# Fitting a helical minibinder to a pyridoxamine 5'-phosphate oxidase domain

This site posed a problem of mixed chemistry. A helix carrying charged and polar side chains lay beside a hydrophobic strand and loops rich in proline, so a binder had to cover nonpolar surface without stranding the polar groups around it. The target was a pyridoxamine 5'-phosphate oxidase N-terminal domain-containing protein from Alphaproteobacteria, and the binder was a 77-residue miniprotein that met it through helices 2 and 3.

Target sequence: MLPDDISFVTDEAGLRALHLAPMSRASDKVLSRLDQHCRDILALSPFCVISTQGPDGADVSPRGDPPGFVAVLDDTHLLLPDRVGNNRLDNFANLLANPAIGMLFLVPGMGETLRINGTAQITDDARLLEPLTMQRRAPKIGLLIEVKEAFLHCSKALVRSDLWNPDKRIDRSILASYTQMLTDHVAGITLEESERQARIMAERGLY

Starting binder: SLEEKLEELEKILEELAESKDPHEVEIKFYKIVREFQNELVDYSSKNDDGSGLELLFKKMKISNEFWERYYEKKEKQ

Predicted complex (target, then binder):
Amino acid sequence: MLPDDISFVTDEAGLRALHLAPMSRASDKVLSRLDQHCRDILALSPFCVISTQGPDGADVSPRGDPPGFVAVLDDTHLLLPDRVGNNRLDNFANLLANPAIGMLFLVPGMGETLRINGTAQITDDARLLEPLTMQRRAPKIGLLIEVKEAFLHCSKALVRSDLWNPDKRIDRSILASYTQMLTDHVAGITLEESERQARIMAERGLY
Amino acid sequence: SLEEKLEELEKILEELAESKDPHEVEIKFYKIVREFQNELVDYSSKNDDGSGLELLFKKMKISNEFWERYYEKKEKQ
């Protein structure tokens, strides 16, 4: 049970009193177009997180492929393919109501991250999607993103977490298997059925 | 020409896909593909006639075929 009378910061003055208000001149340099550094990072990135917001709230999901998977079409447009396992109706429903999208790109070994904010439109246009074919499967949809802001985020979070240190890798078996977690989260599913479904998905592969 | 550079890139990546040295793949793929991608994006940003997008899409297809071949071989080993 949370304590009663939790104190909250409710305005900009409260943030400034704690030295937490953003100082745009002293903060990250924000670009309105992708420069060469942004393009170099995008070409090396195998992973990003996207965020969307709609009437039912925020949603966040991972996206990953071999490095450079987010196509850079010009200095203000990106194309993000949708793959099997990425079909999050919450993100797509959010984008239909509110096209605002946030993106955070990771490059293994790099402490800084690339942040891109902009708008996304859902496309099924084969001219855009066919070139992104993997294992003879073109994505059925993708996100066409117009870049509004691009900037680096400092490395402190990744340095503090030591995220890229291979010695921090856990033995996955210290945690319950995904199939065991699913039997606990989904009413009526048995471990046997959960494992059968996992084998079917594994046989499908990554595309 | 950019088209000629794309053909050369495809040949280099075909050879690189057969590499058994993951460090070689990391160094050569990222250096060669990254530098060429920047040239293509610069061209596409300055030319609105669609020719830059065609080259970018061709590069994307070449890159994806490289990763498919590389991962297919690695799984068989």

All structures and outcomes here were predicted by models, and none was checked by experiment. Each mutant was made from the best design so far and compared with it.

## The polar helix and the hydrophobic middle

The first mutant was N38E+M60Q. Binder Asn38 had hydrogen-bonded to target Arg39 and Asp40, while Met60 lay against target Ala71 and Leu132. The pair scored above the starting design and was carried forward. Glu38 now rested on target Gln36 and Gln60 on Leu132, and the binder's Asp42 lost its salt bridge to target Arg39. These contacts did not explain the gain, and neither mutation could be credited alone.

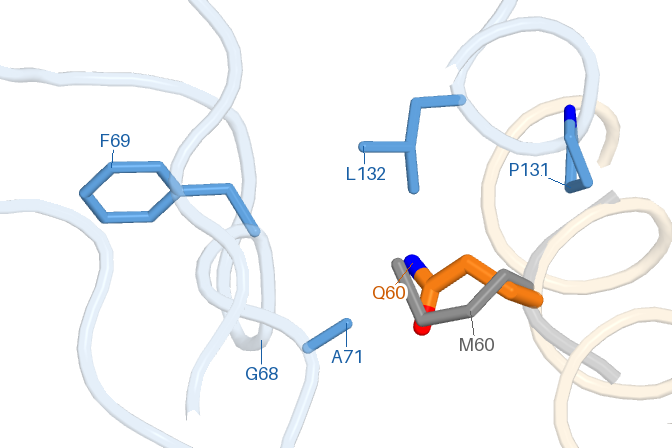
M60Q near target Gly68, Ala71, Pro131 and Leu132, with the old side chain gray, the new one orange and target residues blue. Throughout, dashed lines are the polar contacts of just the one model drawn; the text goes by what most predictions agree on, which may be fewer bonds.

F57L changed a ring that had touched target Leu73, Leu128 and Pro131. It was predicted to improve binding and was kept. Leu57 reached only Leu128 and Pro131, but binder Gln60 gained a hydrogen bond to the backbone of target Gly68, and binder Leu56 met target Val72. The smaller side chain probably let helix 3 settle while still covering the hydrophobic patch.

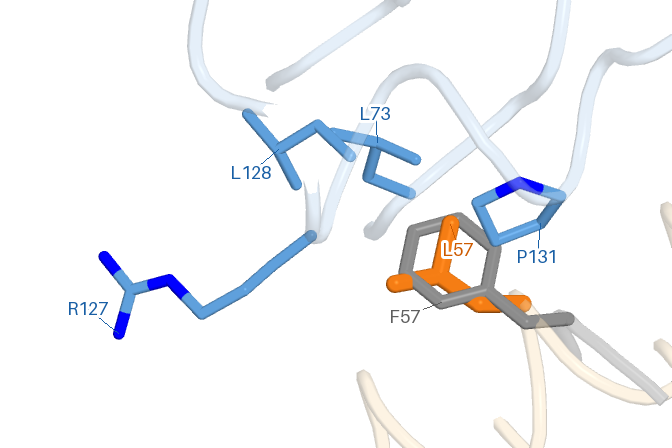
F57L with target Leu73, Leu128 and Pro131.

In K61I+E68M, two charged binder residues became hydrophobic. Lys61 had formed a salt bridge with target Glu130 and leaned on Pro131, while Glu68 had touched target Met134 and Gln135 and hydrogen-bonded to the latter's backbone. The mutant ranked far lower and was dropped. It could not be placed reliably on the target, so there were no new contacts to interpret. Losing polar partners for this loop was a plausible cause.

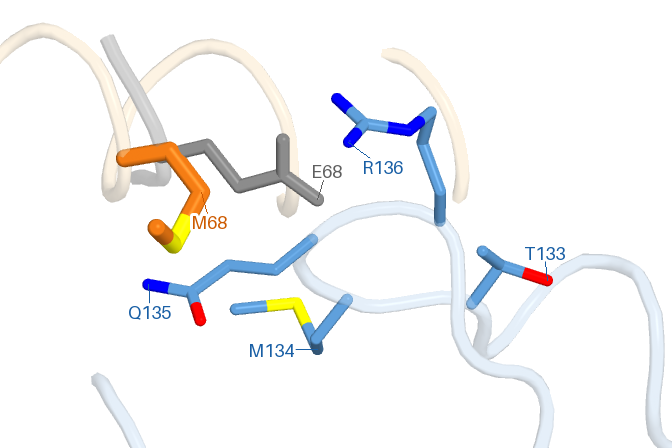
E68M beside target Met134, Gln135 and Arg136.

E38Y put an aromatic ring where binder Glu38 had rested on target Gln36. The ranking stayed about the same, and Glu38 remained. The tyrosine only grazed Gln36, suggesting that this position offered little surface for a ring to cover.

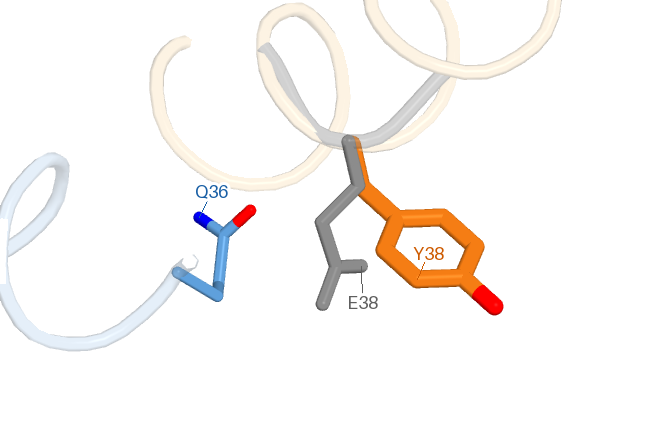
E38Y next to target Gln36.

R34M+V41S altered binder Arg34, which had formed a salt bridge with target Asp40, and Val41, which had lain against target Arg39. This combination was predicted to stabilize the complex and became the best design so far. Met34 still packed against Asp40, Ser41 hydrogen-bonded to target Arg39 and Asp75, and binder Tyr30 gained contact with target Pro67. The salt bridge was evidently dispensable. A small side chain may have fitted better between Arg39 and Asp75, although the two mutations were not separated.

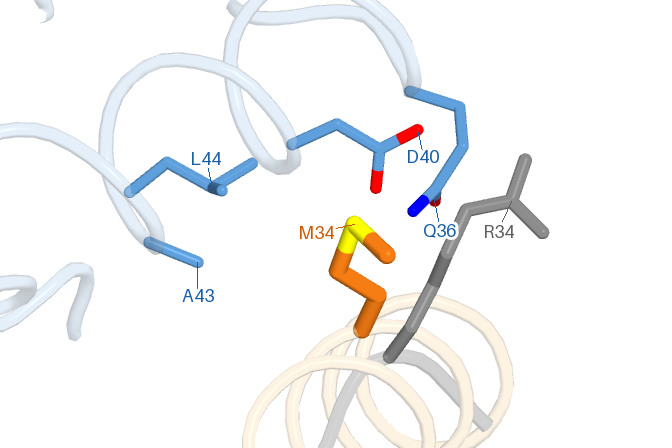
R34M among target Gln36, Asp40, Ala43 and Leu44.

## The two loops facing helix 3

K61D+E68M replaced binder Lys61, then touching target Pro131, and Glu68, still on target Met134 and Gln135. It scored far below the best design so far and was discarded. Asp61 scarcely reached Pro131, Met68 found no stable contact, and binder Asn64 and Trp67 lost hydrogen bonds to the target backbone. Aspartate may have been repelled by target Glu130, and methionine could not replace the polar side chain at 68. Both mutants containing E68M also changed Lys61, so the cause stayed ambiguous.

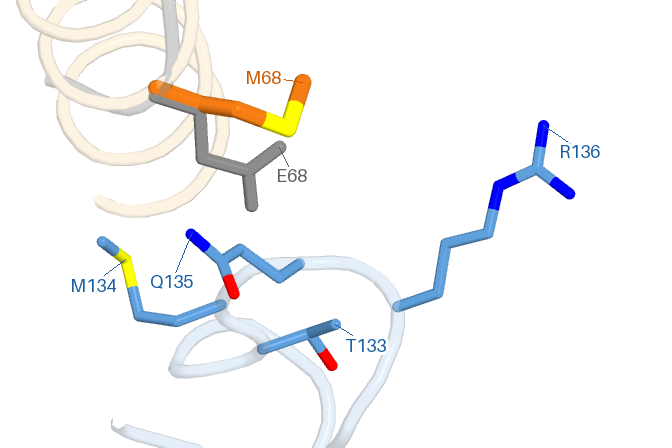
E68M with target Thr133, Met134 and Gln135.

Next came E38N+W67K. Binder Glu38 had touched target Gln36, and Trp67 had covered target Pro66 and Pro67 while hydrogen-bonding to the Pro67 backbone. Predicted binding was greatly impaired, and neither mutation was kept. Asn38 recovered its hydrogen bonds to target Arg39 and Asp40. Lys67 retained the backbone bond but packed only against Pro66, and several other helix 3 contacts disappeared. Proline rings stack well on aromatic faces, which made the missing indole the likelier cause.

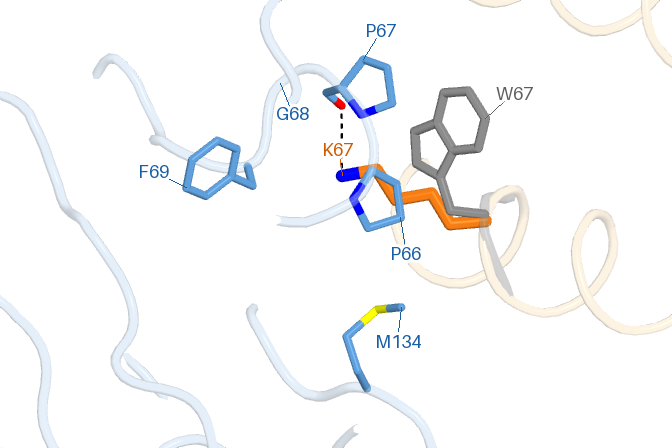
W67K over target Pro66, Pro67 and Gly68.

## Helix 2 and the neighboring leucines

S41W replaced the binder serine that had hydrogen-bonded to target Arg39 and Asp75. This mutant ranked lower, so serine stayed. Trp41 pressed against both residues without bonding to either, and was probably too bulky for this charged spot.

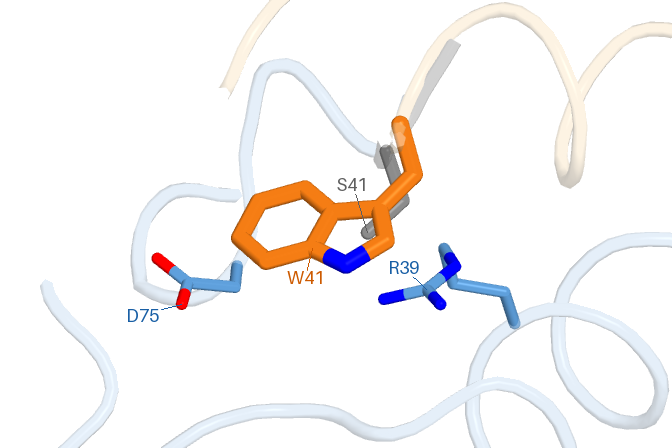
S41W by target Arg39 and Asp75.

E38A+S41A trimmed the binder side chains that met target Gln36 (Glu38) and Arg39 and Asp75 (Ser41). The result was roughly a tie, and the mutant was not adopted. Both alanines made only faint contact. The serine's hydrogen bonds therefore seemed to matter less than its small size.

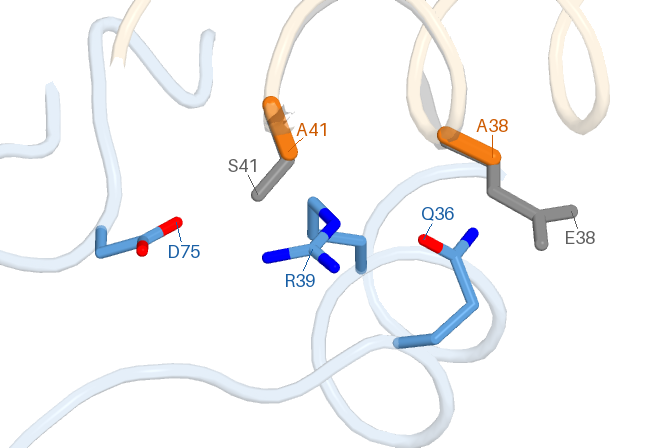
E38A+S41A with target Gln36, Arg39 and Asp75.

In E38N+L57A, the binder residues replaced were Glu38, on target Gln36, and Leu57, on target Pro131. The pair was predicted to destabilize the complex and was set aside. Asn38 again bonded to target Arg39 and Asp40, and Ala57 still touched Pro131. However, binder Gln60, Asn64 and Trp67 lost backbone bonds to target Gly68, Leu132 and Pro67, respectively, while Asn64 gained one to Pro131. Alanine may have been too small to hold helix 3 in place, making leucine a useful middle size.

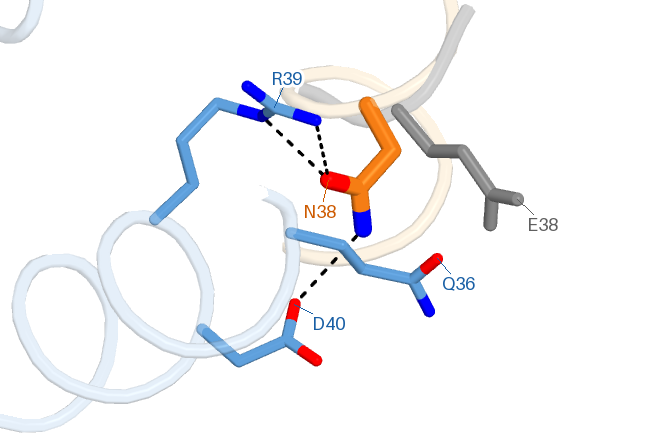
E38N facing target Gln36, Arg39 and Asp40.

Y30W+L53F enlarged binder Tyr30, which had touched target Leu44 and Pro67, and Leu53, which had touched target Leu73 and Leu128. The mutant ranked far lower and went no further. Trp30 kept only Leu44 and Phe53 only Leu128, while binder Ser41 and Gln60 lost their bonds to target Arg39 and Gly68. One or both larger rings probably pushed the helices out of position.

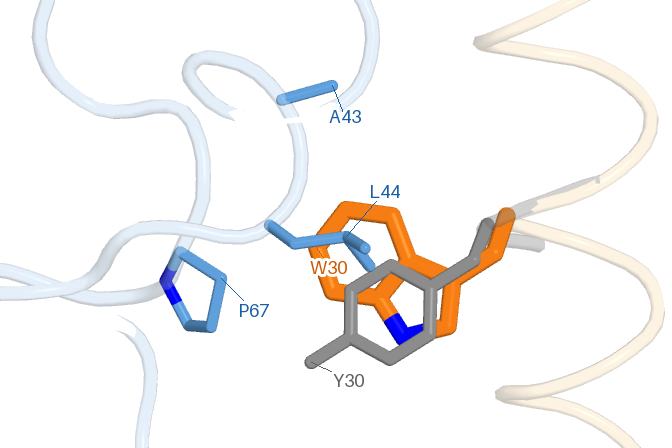
Y30W near target Ala43, Leu44 and Pro67.

## The strand and the flanking loops

L56A shortened a binder side chain that had lain across target Val72 and Leu73. It scored above the best design so far and took its place. Ala56 touched only Leu73, but binder Leu57 regained target Leu128, and Lys61 regained its salt bridge to target Glu130. Removing bulk probably let helix 3 sit more comfortably on the strand, and alanine also favors helical structure.

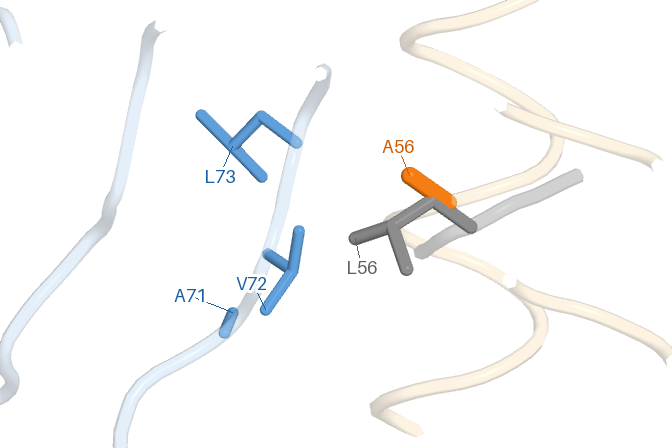
L56A against target Ala71, Val72 and Leu73.

M34F+N64D involved both helices. Binder Met34 had packed against target Asp40 and Leu44, with a backbone hydrogen bond to Gln36. Asn64 had touched target Met134 and bonded to the backbone of Leu132 and Thr133. The mutant was predicted to impair binding and was not retained. Phe34 preserved the packing but lost the Gln36 bond, and Asp64 kept only Met134. Aspartate cannot donate hydrogen bonds to backbone carbonyls as asparagine can, a plausible explanation, though Phe34 may have contributed.

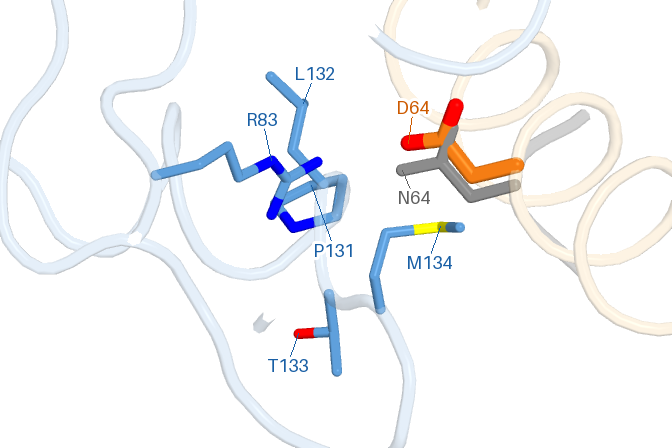
N64D alongside target Leu132, Thr133 and Met134.

A56P+K61R changed binder Ala56, on target Leu73, and Lys61, which had met target Glu130 and Pro131. It scored far below the best design so far and was rejected. Both new residues kept those contacts, including the salt bridge, but binder Leu53 lost target Leu128 and Ser41 lost its bond to target Arg39. Proline lacks the backbone NH that a helix needs, so distortion of helix 3 was the likelier cause.

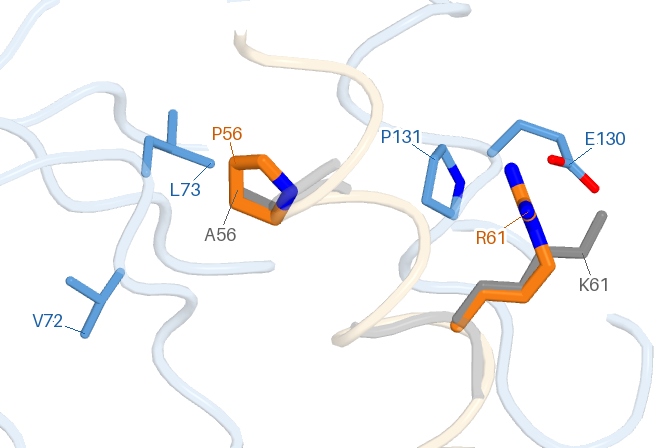
A56P+K61R with target Val72, Leu73, Glu130 and Pro131.

E68Q removed the charge from binder Glu68, which had touched target Met134 and bonded to the Gln135 backbone. Predicted binding was essentially unchanged, and glutamate stayed. Gln68 made the same contacts, suggesting that hydrogen bonding mattered more here than charge. The salt bridge from binder Lys61 to target Glu130 vanished at no evident cost.

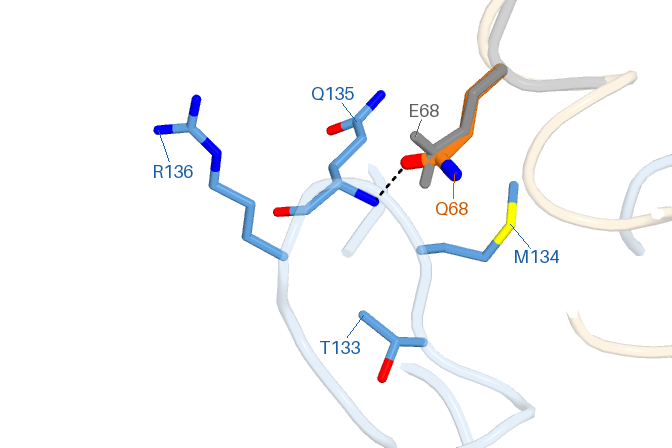
E68Q near target Met134 and Gln135.

E38K+W67K placed lysines at binder Glu38, beside target Gln36, and Trp67, over target Pro66 and Pro67. This mutant ranked lower and was left behind. Lys38 still met Gln36, while Lys67 again kept the backbone bond but lost the packing against Pro67. With position 38 otherwise tolerant, the repeated decline pointed to the loss of tryptophan.

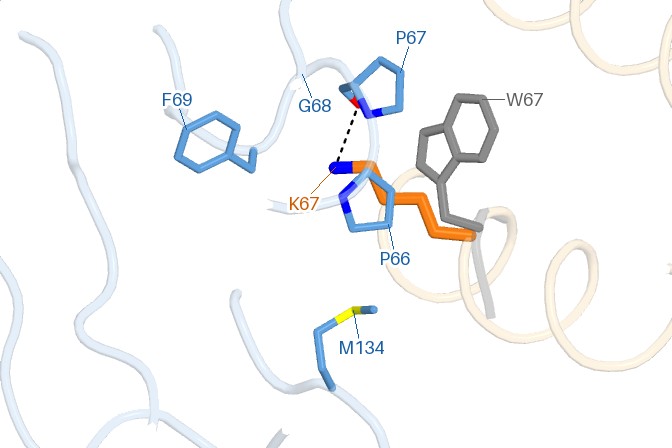
W67K beside target Pro66 and Pro67.

Y30I+E38N replaced binder Tyr30, on target Leu44 and Pro67, and Glu38, on target Gln36. It scored about level with the best design so far, which stayed unchanged. Ile30 kept only Leu44, and Asn38 added bonds to target Arg39 and Asp40. Unless the effects cancelled, neither the tyrosine ring nor the choice of residue at 38 mattered much. That made W67K and L57A the stronger suspects in the earlier E38N mutants.

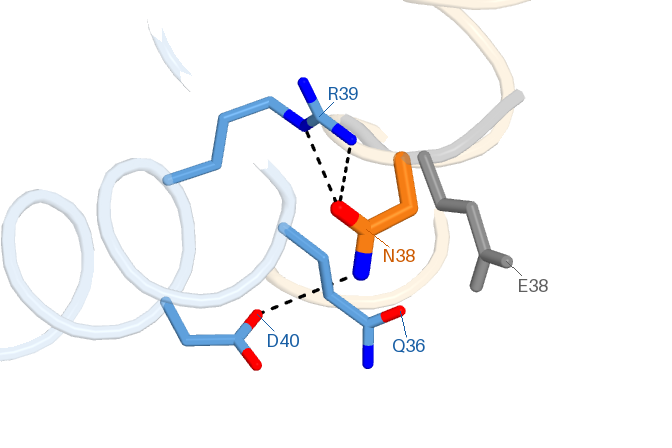
E38N with target Gln36, Arg39 and Asp40.

## The whole interface

The best design overall was the one reached with L56A, carrying R34M+N38E+V41S+L56A+F57L+M60Q. It ranked far higher than the start, and its interface was predicted with confidence.

Final binder: SLEEKLEELEKILEELAESKDPHEVEIKFYKIVMEFQEELSDYSSKNDDGSGLELALKKQKISNEFWERYYEKKEKQ

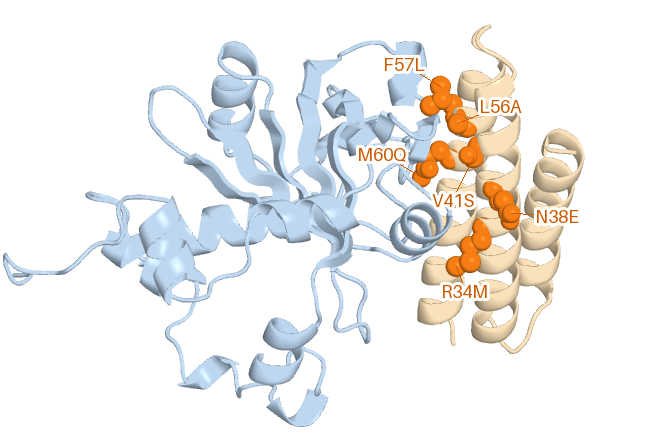
The final complex, with the target pale blue, the binder pale orange and side chains that differ from the start as orange spheres.

The predictions favored modest hydrophobic side chains against target Leu73, Leu128 and Pro131: leucine at binder positions 53 and 57, and alanine at 56. They also favored keeping binder Trp67 over target Pro66 and Pro67. Along the target loops, the preferred binder residues could hydrogen-bond to backbone, namely Gln60, Asn64 and either glutamate or glutamine at 68. Binder Lys61 suited target Glu130, although its salt bridge came and went.

On binder helix 2, the predictions favored a small residue at 41, facing target Arg39 and Asp75, and accommodated methionine at 34. Position 30 accepted tyrosine or isoleucine against target Leu44, and position 38 appeared permissive.

The clearest things to avoid were a large ring at binder position 41 and, by comparison with the smaller alternatives, leucine at 56 and phenylalanine at 57. Evidence from paired mutations also argued against proline in helix 3, larger rings at 30 and 53 together, alanine at 57, aspartate at 64, lysine at 67, and replacing Lys61 while making position 68 nonpolar.